# Tuning a nanobody against a bacterial peptidase A2 domain-containing protein

The target, a bacterial peptidase A2 domain-containing protein, or possibly one domain of it: MGDIYLELTVSNIHDPERQREISFLVDTGATRAWISKKDADDLGIQPAGTVPLELADGSIRELPYGFCLFGFGGETVAGNVVIGPPECEPIVGTHVLEDFRFIIDMERHTISRGRAMRAKCGLIPRYETWGC

The starting binder, a 124-residue nanobody: EVQLVESGGGLVQPGGSLTLSCAASGFTISSFFNAWYRQAPGKKRELVAGINTRGGTYYMDSVKGRFTISRDNAKNSVYLQMNSLRAEDTAVYYCATFNLGARVSAGGGRNALWGQGTLVTVSS

The predicted pose of the binder on its target:
């Protein structure tokens, strides 16, 4: 079984037509999404500030973040991304996963969507928790 | 036909208030991400505020606490309440609606719908 990947549209929050589909490694142990510096530059995502992040050795680094729009399945959310090294692998953490109601099964390496409670056909599914 | 129409722009003194309105026709506005953008003369267009399909709101830092985005589903409209206006808020304000990541059959596409804009001028 391999890693789980999720393709999301990422766009410049100020110019939403400036967009790319990015394949993110799903990391349920991470809170924030990350993109490479190269992807941030290509999309025109500029640093809005920094966040302190604790590394595995216990040290704290201040890393830049920027704002963006995330898209999946016709849904859009505004969010932020940590801007990583020029060639780092993009990852998606719990903030974006919860915004889109994704359900991750780490044992089966699968990803699915929660669904809205459905009254009648014709309403757009929203989400529901898995196990329901 | 599908469109967004802004209204409520005008001339206002610094410290004043305005409410911008954006009426949607031909589709249900609450099914999509809705946003207000602005473009000042000689500047790039920038996001001011957004509201997602679940009611979560987003603001650029310079307007937080002064501007409020809201949506009225019964009127199929989105609003921007602007308080404590400053000269740097002078711009054409655009309403926009997005469904990023949707597949557009046959055409590729247009994931955004924009209004024509309404001018806000903050001046003594």
């Amino acid at each position: 079984m391999g890693d789980i990947y999720l393709e999301l549209t990422v766009s410049n929050i100020h110019d939403p037509e400036r967009q790319r589909e990015i394949s993110f490694l799903v990391d349920t142990g991470a809170t924030r999404a990350w993109i490479s510096k190269k992807d941030a530059d290509d999309l025109g995502i500029q640093p809005a500030g920094t966040v302190p992040l604790e590394l595995a050795d216990g040290s704290i680094r201040e890393l830049p973040y920027g704002f963006c729009l995330f898209g999946f399945g016709g849904e859009t959310v505004a969010g932020n991304v940590v801007i990583g090294p020029p060639e780092c692998e993009p990852i998606v953490g719990t903030h974006v996963l919860e915004d889109f109601r994704f359900i991750i099964d780490m044992e089966r390496h699968t990803i699915s969507r929660g669904r809205a409670m459905r009254a009648k056909c014709g309403l757009i599914p929203r989400y529901e928790t898995w196990g329901c | 036909e599908v469109q967004l129409v802004e209204s409520g722009g005008g001339l206002v003194q610094p410290g004043g208030s305005l409410t911008l309105s954006c009426a949607a026709s031909g589709f249900t506005i609450s099914s999509f991400f809705n946003a207000w953008y602005r473009q000042a003369p000689g500047k790039k267009r920038e996001l001011v505020a957004g509201i997602n399909t679940r009611g979560g709101t987003y603001y650029m830092d310079s307007v937080k606490g002064r501007f409020t985005i809201s949506r009225d589903n019964a009127k199929n409209s989105v609003y921007l309440q602007m308080n404590s206006l400053r000269a740097e808020d002078t711009a054409v304000y655009y309403c926009a609606t997005f469904n990023l990541g949707a597949r557009v059959s046959a055409g590729g596409g247009r994931n955004a719908l924009w209004g024509q804009g309404t001018l806000v001028t903050v001046s003594s």

The site is a patch of target strands edged by loops. On the strands, the target's Leu69, Thr76 and Ala78 meet Phe33, Tyr58 and Leu100 from the nanobody's three binding loops, CDR1, CDR2 and CDR3 respectively. Alongside, the target loop from Ile13 to Glu17 rests against the nanobody's framework, including Tyr37, Leu47 and Trp114.

None of these nanobodies has been made or tested, so every structure and binding effect is a prediction. Residues are numbered sequentially along each chain, without an antibody numbering scheme. Every mutation is in the binder, and each mutant is built on and compared with the best version so far, the working design.

1. With Ser31 to Ile, Asn99 to Arg and Leu100 to Gln, the nanobody is predicted to bind more loosely. In the starting design, Ser31 has no lasting contact, Asn99 rests on the target's Gly74, and Leu100 lies against the target's Leu69 and Thr76. The mutant cannot be placed reliably, so its contacts are unknown. Polar glutamine may be a poor partner for that greasy patch, but the three mutations cannot be judged separately.

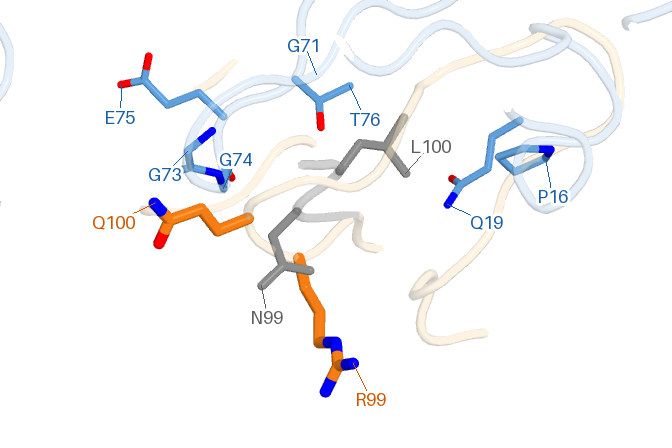
Leu100 to Gln and Asn99 to Arg overlaid on the earlier pose near target Gly74 and Thr76, with old side chains gray, new ones orange and target residues blue. Throughout, dashed lines are the polar contacts of just the one model drawn; the description keeps to bonds found in a majority of the models.

2. If I had to sum up Ser31 to Tyr, Asn99 to Met and Leu100 to Trp in a word, the prediction would be "worse". Again no dependable binding geometry emerges. Tryptophan keeps position 100 hydrophobic, but its bulk could disturb the hydrogen bonds that Leu100's backbone makes with the target's Gly74 and Thr76. The other two mutations may also contribute.

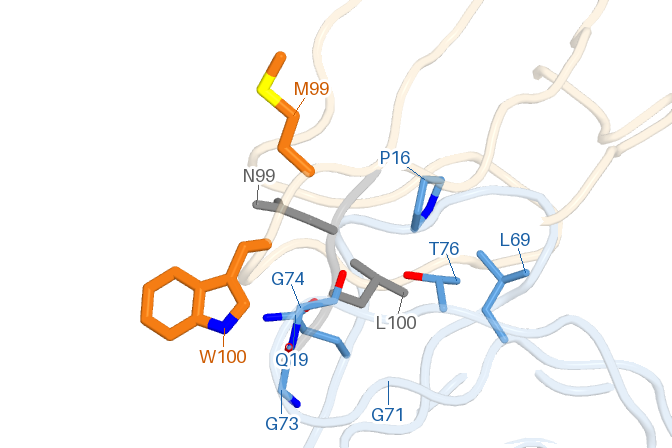
Leu100 to Trp and Asn99 to Met overlaid on the earlier pose, beside target Leu69, Gly74 and Thr76.

3. For Asn99 to Thr and Gly101 to Asp, the computed consequence for binding is a loss. Gly101 normally pairs backbone to backbone with the target's Gly73, next to Asn99's contact with target Gly74. The mutant's placement is uncertain, though a branched side chain and a charged one could both be awkward where two backbones come so close. The starting nanobody remains the working design.

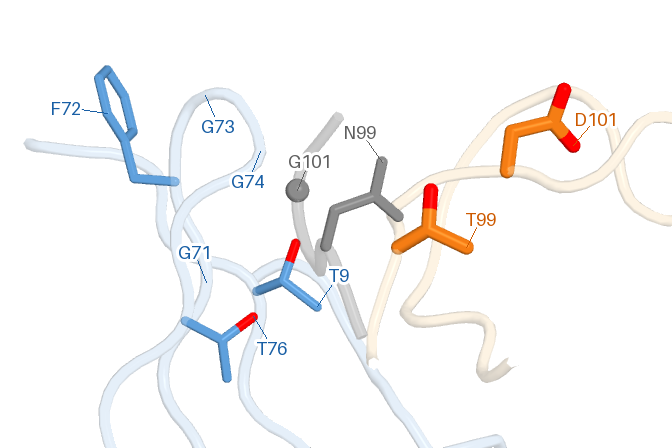
Gly101 to Asp and Asn99 to Thr overlaid on the earlier pose, near target Phe72, Gly73 and Gly74.

4. Given Tyr58 to Phe, Gly107 to Phe and Asn111 to Ser, the nanobody is predicted to bind far more tightly. Where Tyr58 meets only the target's Ala78, Phe58 also reaches its Ile13 and Phe67, and the binder's Met60 joins in against that same phenylalanine. Dropping the hydroxyl plausibly lets the ring settle into this nonpolar patch, although no mutant isolates the effect. Position 107 has no consistent contact before or after, and Ser111 only grazes the target's Glu17 and Gln19. The binder gives up Arg45's salt bridge to target Asp15 and Asn99's packing against target Gly74. All three mutations carry forward.

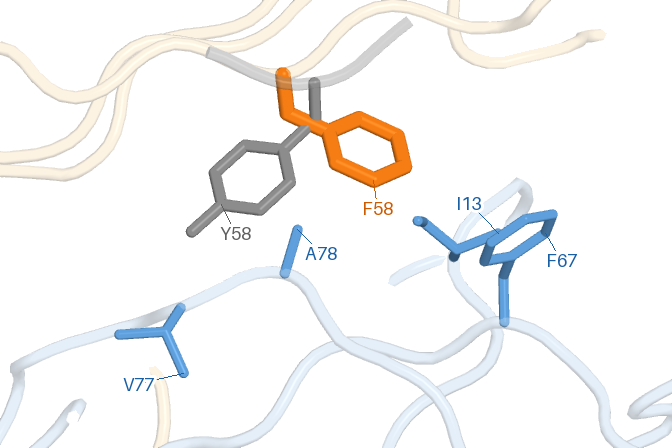
Tyr58 to Phe among target Ile13, Phe67, Val77 and Ala78.

5. Summed up briefly, Gly101 to Ile and Ala102 to Pro are much worse for predicted binding. In the working design, these CDR3 residues run close to the target's Gly73 and Gly74, with Ala102 just brushing them. The mutant has no trustworthy bound arrangement. Isoleucine adds bulk and proline restricts the backbone, so the pair may keep the loop from following the target's surface. Neither is kept.

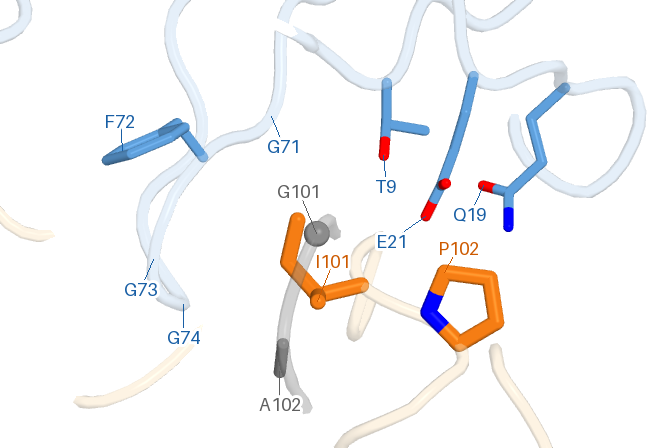
Gly101 to Ile and Ala102 to Pro near target Gln19, Gly73 and Gly74.

6. The modelled effect of Asn52 to Asp and Phe98 to Ile on complex formation is a large gain. The mutated residues' own contacts explain little: Ile98 touches the target's Pro16 and Leu69 just as phenylalanine does, and Asp52 in CDR2 only skims its Thr76 and Val77. The bigger change is at the binder's Leu100, which now also reaches the target's Thr9, Ser11 and Gln19. A smaller residue at 98 may let CDR3 reseat itself, at the price of backbone hydrogen bonds to target Gly73 and Gly74 and of Ala112's packing against target Glu17. Both mutations join the working design.

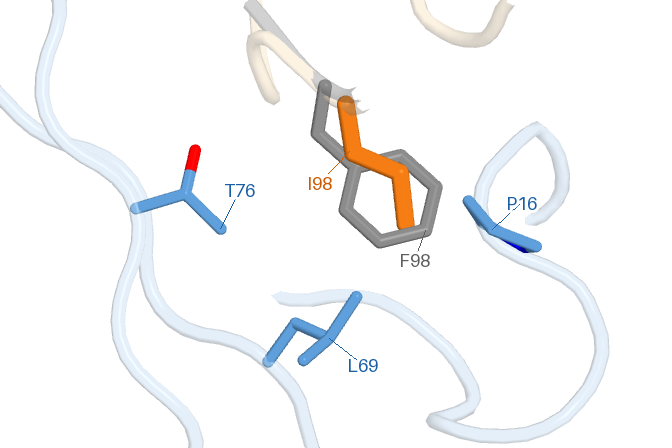
Phe98 to Ile with target Pro16, Leu69 and Thr76.

7. With Asp52 to Asn, Val104 to Asp and Ser111 to Pro, binding is expected to be far looser. Ser111 by now hydrogen bonds to the target's Gln19 and, through its backbone, to the target's Glu17. Proline has neither a hydroxyl nor a backbone NH, which makes it a reasonable suspect. Asp52 makes only light contact and Val104 none that persists, but without a reliable model of this complex neither mutation can be cleared.

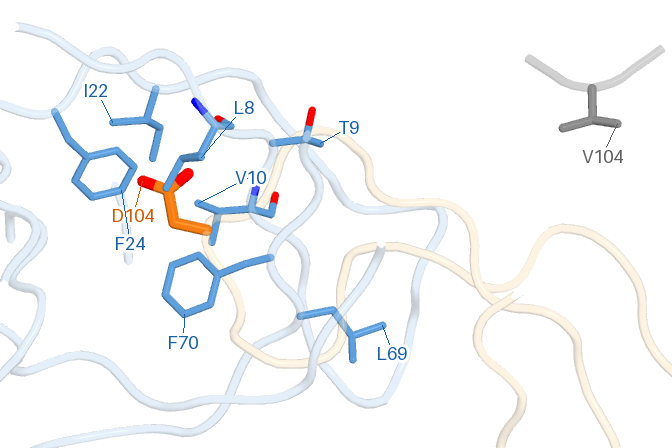
Val104 to Asp overlaid on the earlier pose, with target Thr9, Val10, Leu69 and Phe70.

8. In a word, the forecast for Arg54 to Ile and Leu100 to Phe is "worse". Ile54 removes a positive charge from beside the target's Arg101, but also loses most of the contact there. Phe100 keeps many of leucine's partners while losing the target's Val10, Phe70 and Gly71 and the backbone hydrogen bond to its Thr76. The binder's Ile98, Gly101 and Arg110 lose contacts too, suggesting that the rigid ring fits less snugly and nudges CDR3 aside. The working design stands.

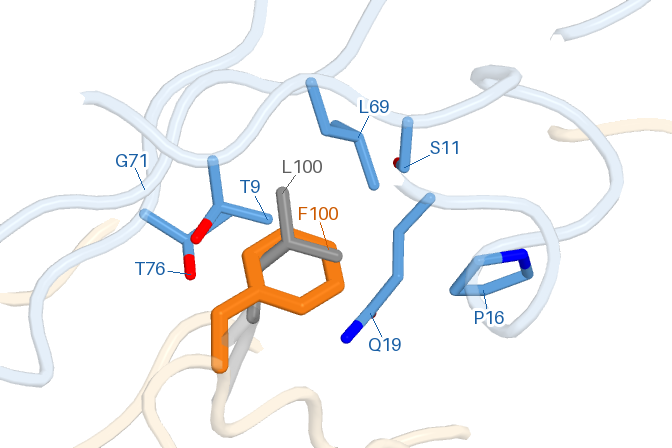
Leu100 to Phe surrounded by target Thr9, Ser11, Gln19, Leu69 and Thr76.

9. Asp52 to Asn, Arg103 to Gly and Ser111 to Ala bring a large loss in computed binding. The nanobody shifts on the target, and none of the three new residues holds a steady contact. Ser111's hydrogen bonds are gone, Phe33 leaves the target's Val77 and Ala78, and Met60 leaves its Phe67. Losing the serine hydroxyl may release an anchor, though glycine could also slacken CDR3 even where Arg103 has no regular partner.

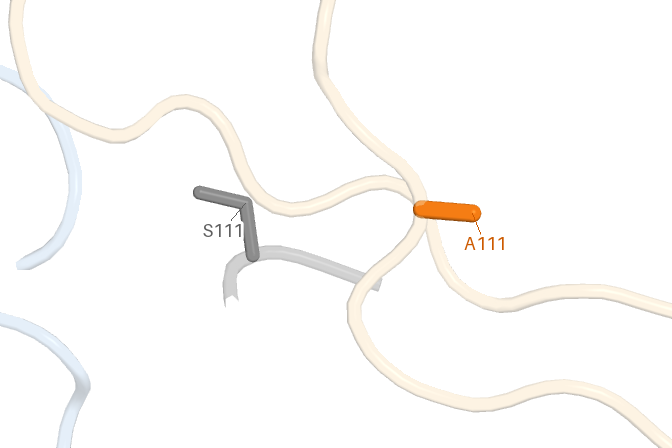
Ser111 to Ala with the old binder overlaid on the new pose and no target residue near enough to draw.

10. Carrying Asp52 to Asn, Ala106 to Glu and Ser111 to Ala, the nanobody is predicted to hold the target much more loosely. No clear bound position emerges. Ala106 has no stable contact to lose, whereas alanine at 111 cannot reproduce serine's side-chain bond to the target's Gln19. Mutants 7, 9 and 10 all change both 52 and 111, however, so they cannot tell us which matters more. None of them is kept.

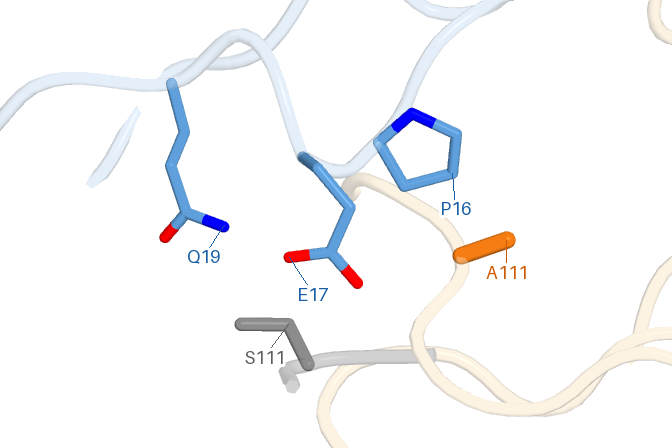
Ser111 to Ala overlaid on the earlier pose, next to target Pro16, Glu17 and Gln19.

11. My one word for the predicted effect of Asn99 to Ser and Leu100 to Ile is "neutral". Ile100 retains the target's Thr9, Leu69, Phe70, Gly71 and Thr76, but lets go of its Val10, Ser11, Pro16 and Gln19. The binder's Ser99 and Gly101 both gain hydrogen bonds to the backbone of target Gly74, while Gly101 loses its bond to target Gln19 and Arg110 its packing against target Glu17. The gains appear to offset the losses, and the working design is unchanged.

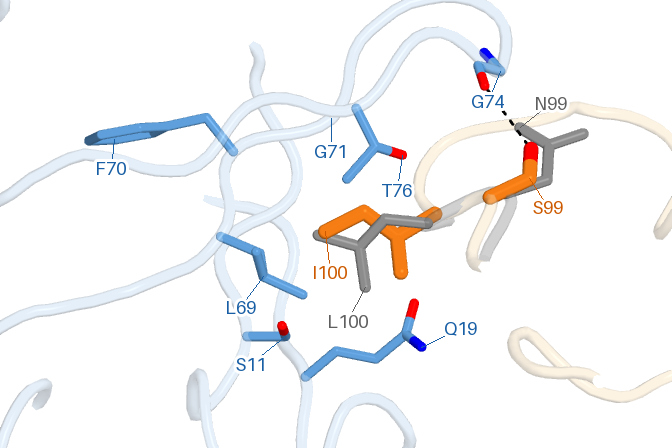
Leu100 to Ile and Asn99 to Ser beside target Leu69, Phe70, Gly74 and Thr76.

12. Asp52 to Ser, Arg54 to His and Arg110 to Lys make no real difference to modelled binding. Ser52 stays in glancing contact with the target's Thr76, and Lys110 leans on its Glu17 as arginine does. His54 replaces a close approach of like charges with hydrogen bonds to the target's Glu75 and Arg101. That looks attractive, and the contacts do not explain why the mutant is no better overall. These mutations are not carried forward.

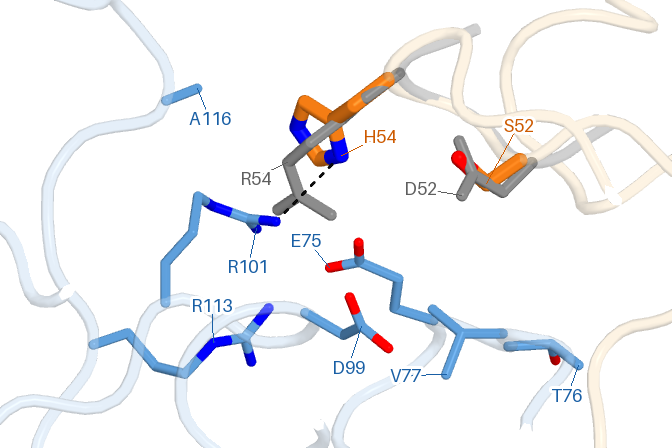
Arg54 to His and Asp52 to Ser near target Glu75, Thr76 and Arg101.

13. With Phe33 to Val and Arg110 to Ser, the predicted grip on the target is far weaker. Phe33 spans the target's Leu69, Thr76, Val77 and Ala78, of which valine reaches only Thr76. The binder's Phe58 also loses target Ile13 and Phe67, and Met60 loses the latter as well. Ser110 still engages target Glu17, now through a hydrogen bond, so the missing ring at 33 seems the likelier cause.

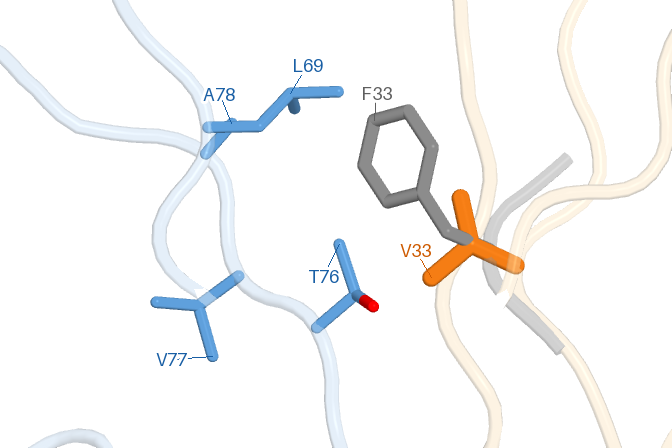
Phe33 to Val facing target Leu69, Thr76, Val77 and Ala78.

14. The short verdict on Arg110 to Gln and Ser111 to Pro is a much worse binding prediction. The original pair holds the target's Glu17 and Gln19, and the mutant cannot be positioned with any certainty. Asp52 is untouched this time, which strengthens the case that this end of CDR3 matters in itself. Proline may break the local hydrogen bonding, while glutamine removes a positive charge beside an acidic target residue.

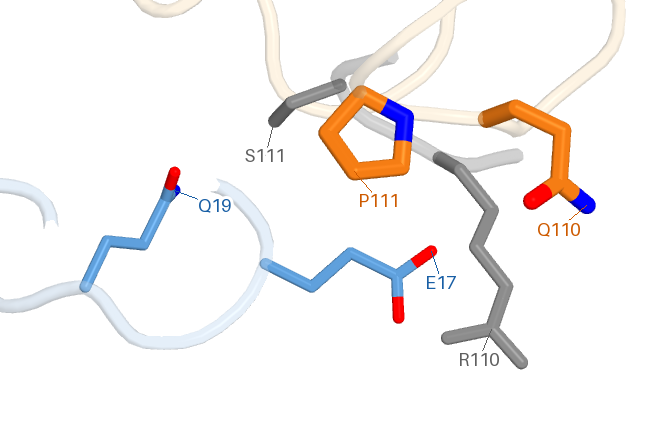
Ser111 to Pro and Arg110 to Gln beside target Glu17 and Gln19.

15. For Phe33 to Gln and Arg54 to Tyr, the expected consequence for binding is a large loss. There is no reliable complex from which to read new contacts. Flexible, polar glutamine is probably a poor substitute for a ring lying across the target's Leu69 and Ala78, in line with mutant 13. Tyrosine at 54 might also crowd the target's Arg101. The working design stays as it is.

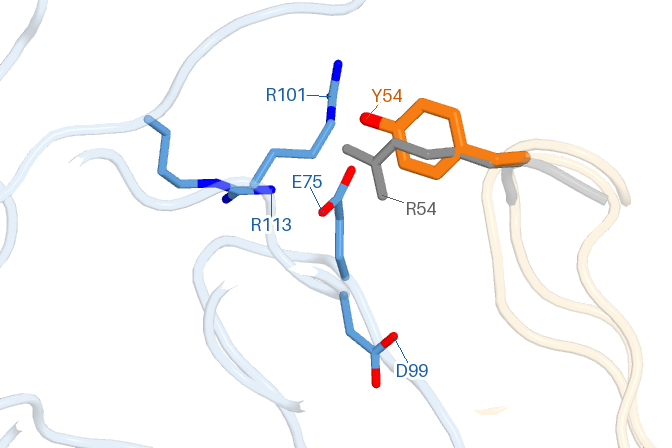
Arg54 to Tyr overlaid on the earlier pose, near target Glu75, Asp99, Arg101 and Arg113.

The best design overall is mutant 6, predicted to bind far better than the start. It carries Tyr58 to Phe, Gly107 to Phe and Asn111 to Ser from mutant 4, plus Asn52 to Asp and Phe98 to Ile.

Its sequence: EVQLVESGGGLVQPGGSLTLSCAASGFTISSFFNAWYRQAPGKKRELVAGIDTRGGTFYMDSVKGRFTISRDNAKNSVYLQMNSLRAEDTAVYYCATINLGARVSAFGGRSALWGQGTLVTVSS

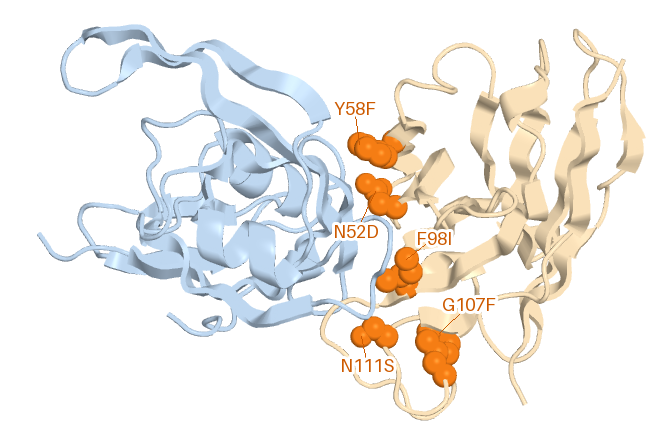
The whole final complex, with the target pale blue, the binder pale orange and side chains that differ from the start as orange spheres.

What does this target want from a binder? The predictions favor well-fitted hydrophobic side chains across its strands. That means an aromatic ring at binder position 33 over target Leu69 and Thr76 to Ala78, with Phe58 and Met60 against target Phe67. In CDR3 they favor Ile98 and a branched aliphatic residue at 100, where leucine reaches widely and isoleucine does about as well when paired with Ser99.

Along the target's Ile13 to Gln19 stretch, the favored design combines framework contacts from Tyr37, Glu46, Leu47 and Trp114 with a small hydrogen-bonding serine at 111 and a positive residue at 110. There is some latitude at the edges, where Ser52, His54 and Lys110 are tolerated together.

The predictions disfavor mutants with a small or polar residue at 33, an aromatic or polar one at 100, a replacement for Gly101, or alanine or proline at 111. Each of these comes with other mutations, so the most persuasive warnings are the ones that recur: keep the ring at 33, the aliphatic fit at 100, the glycine at 101 and the serine at 111.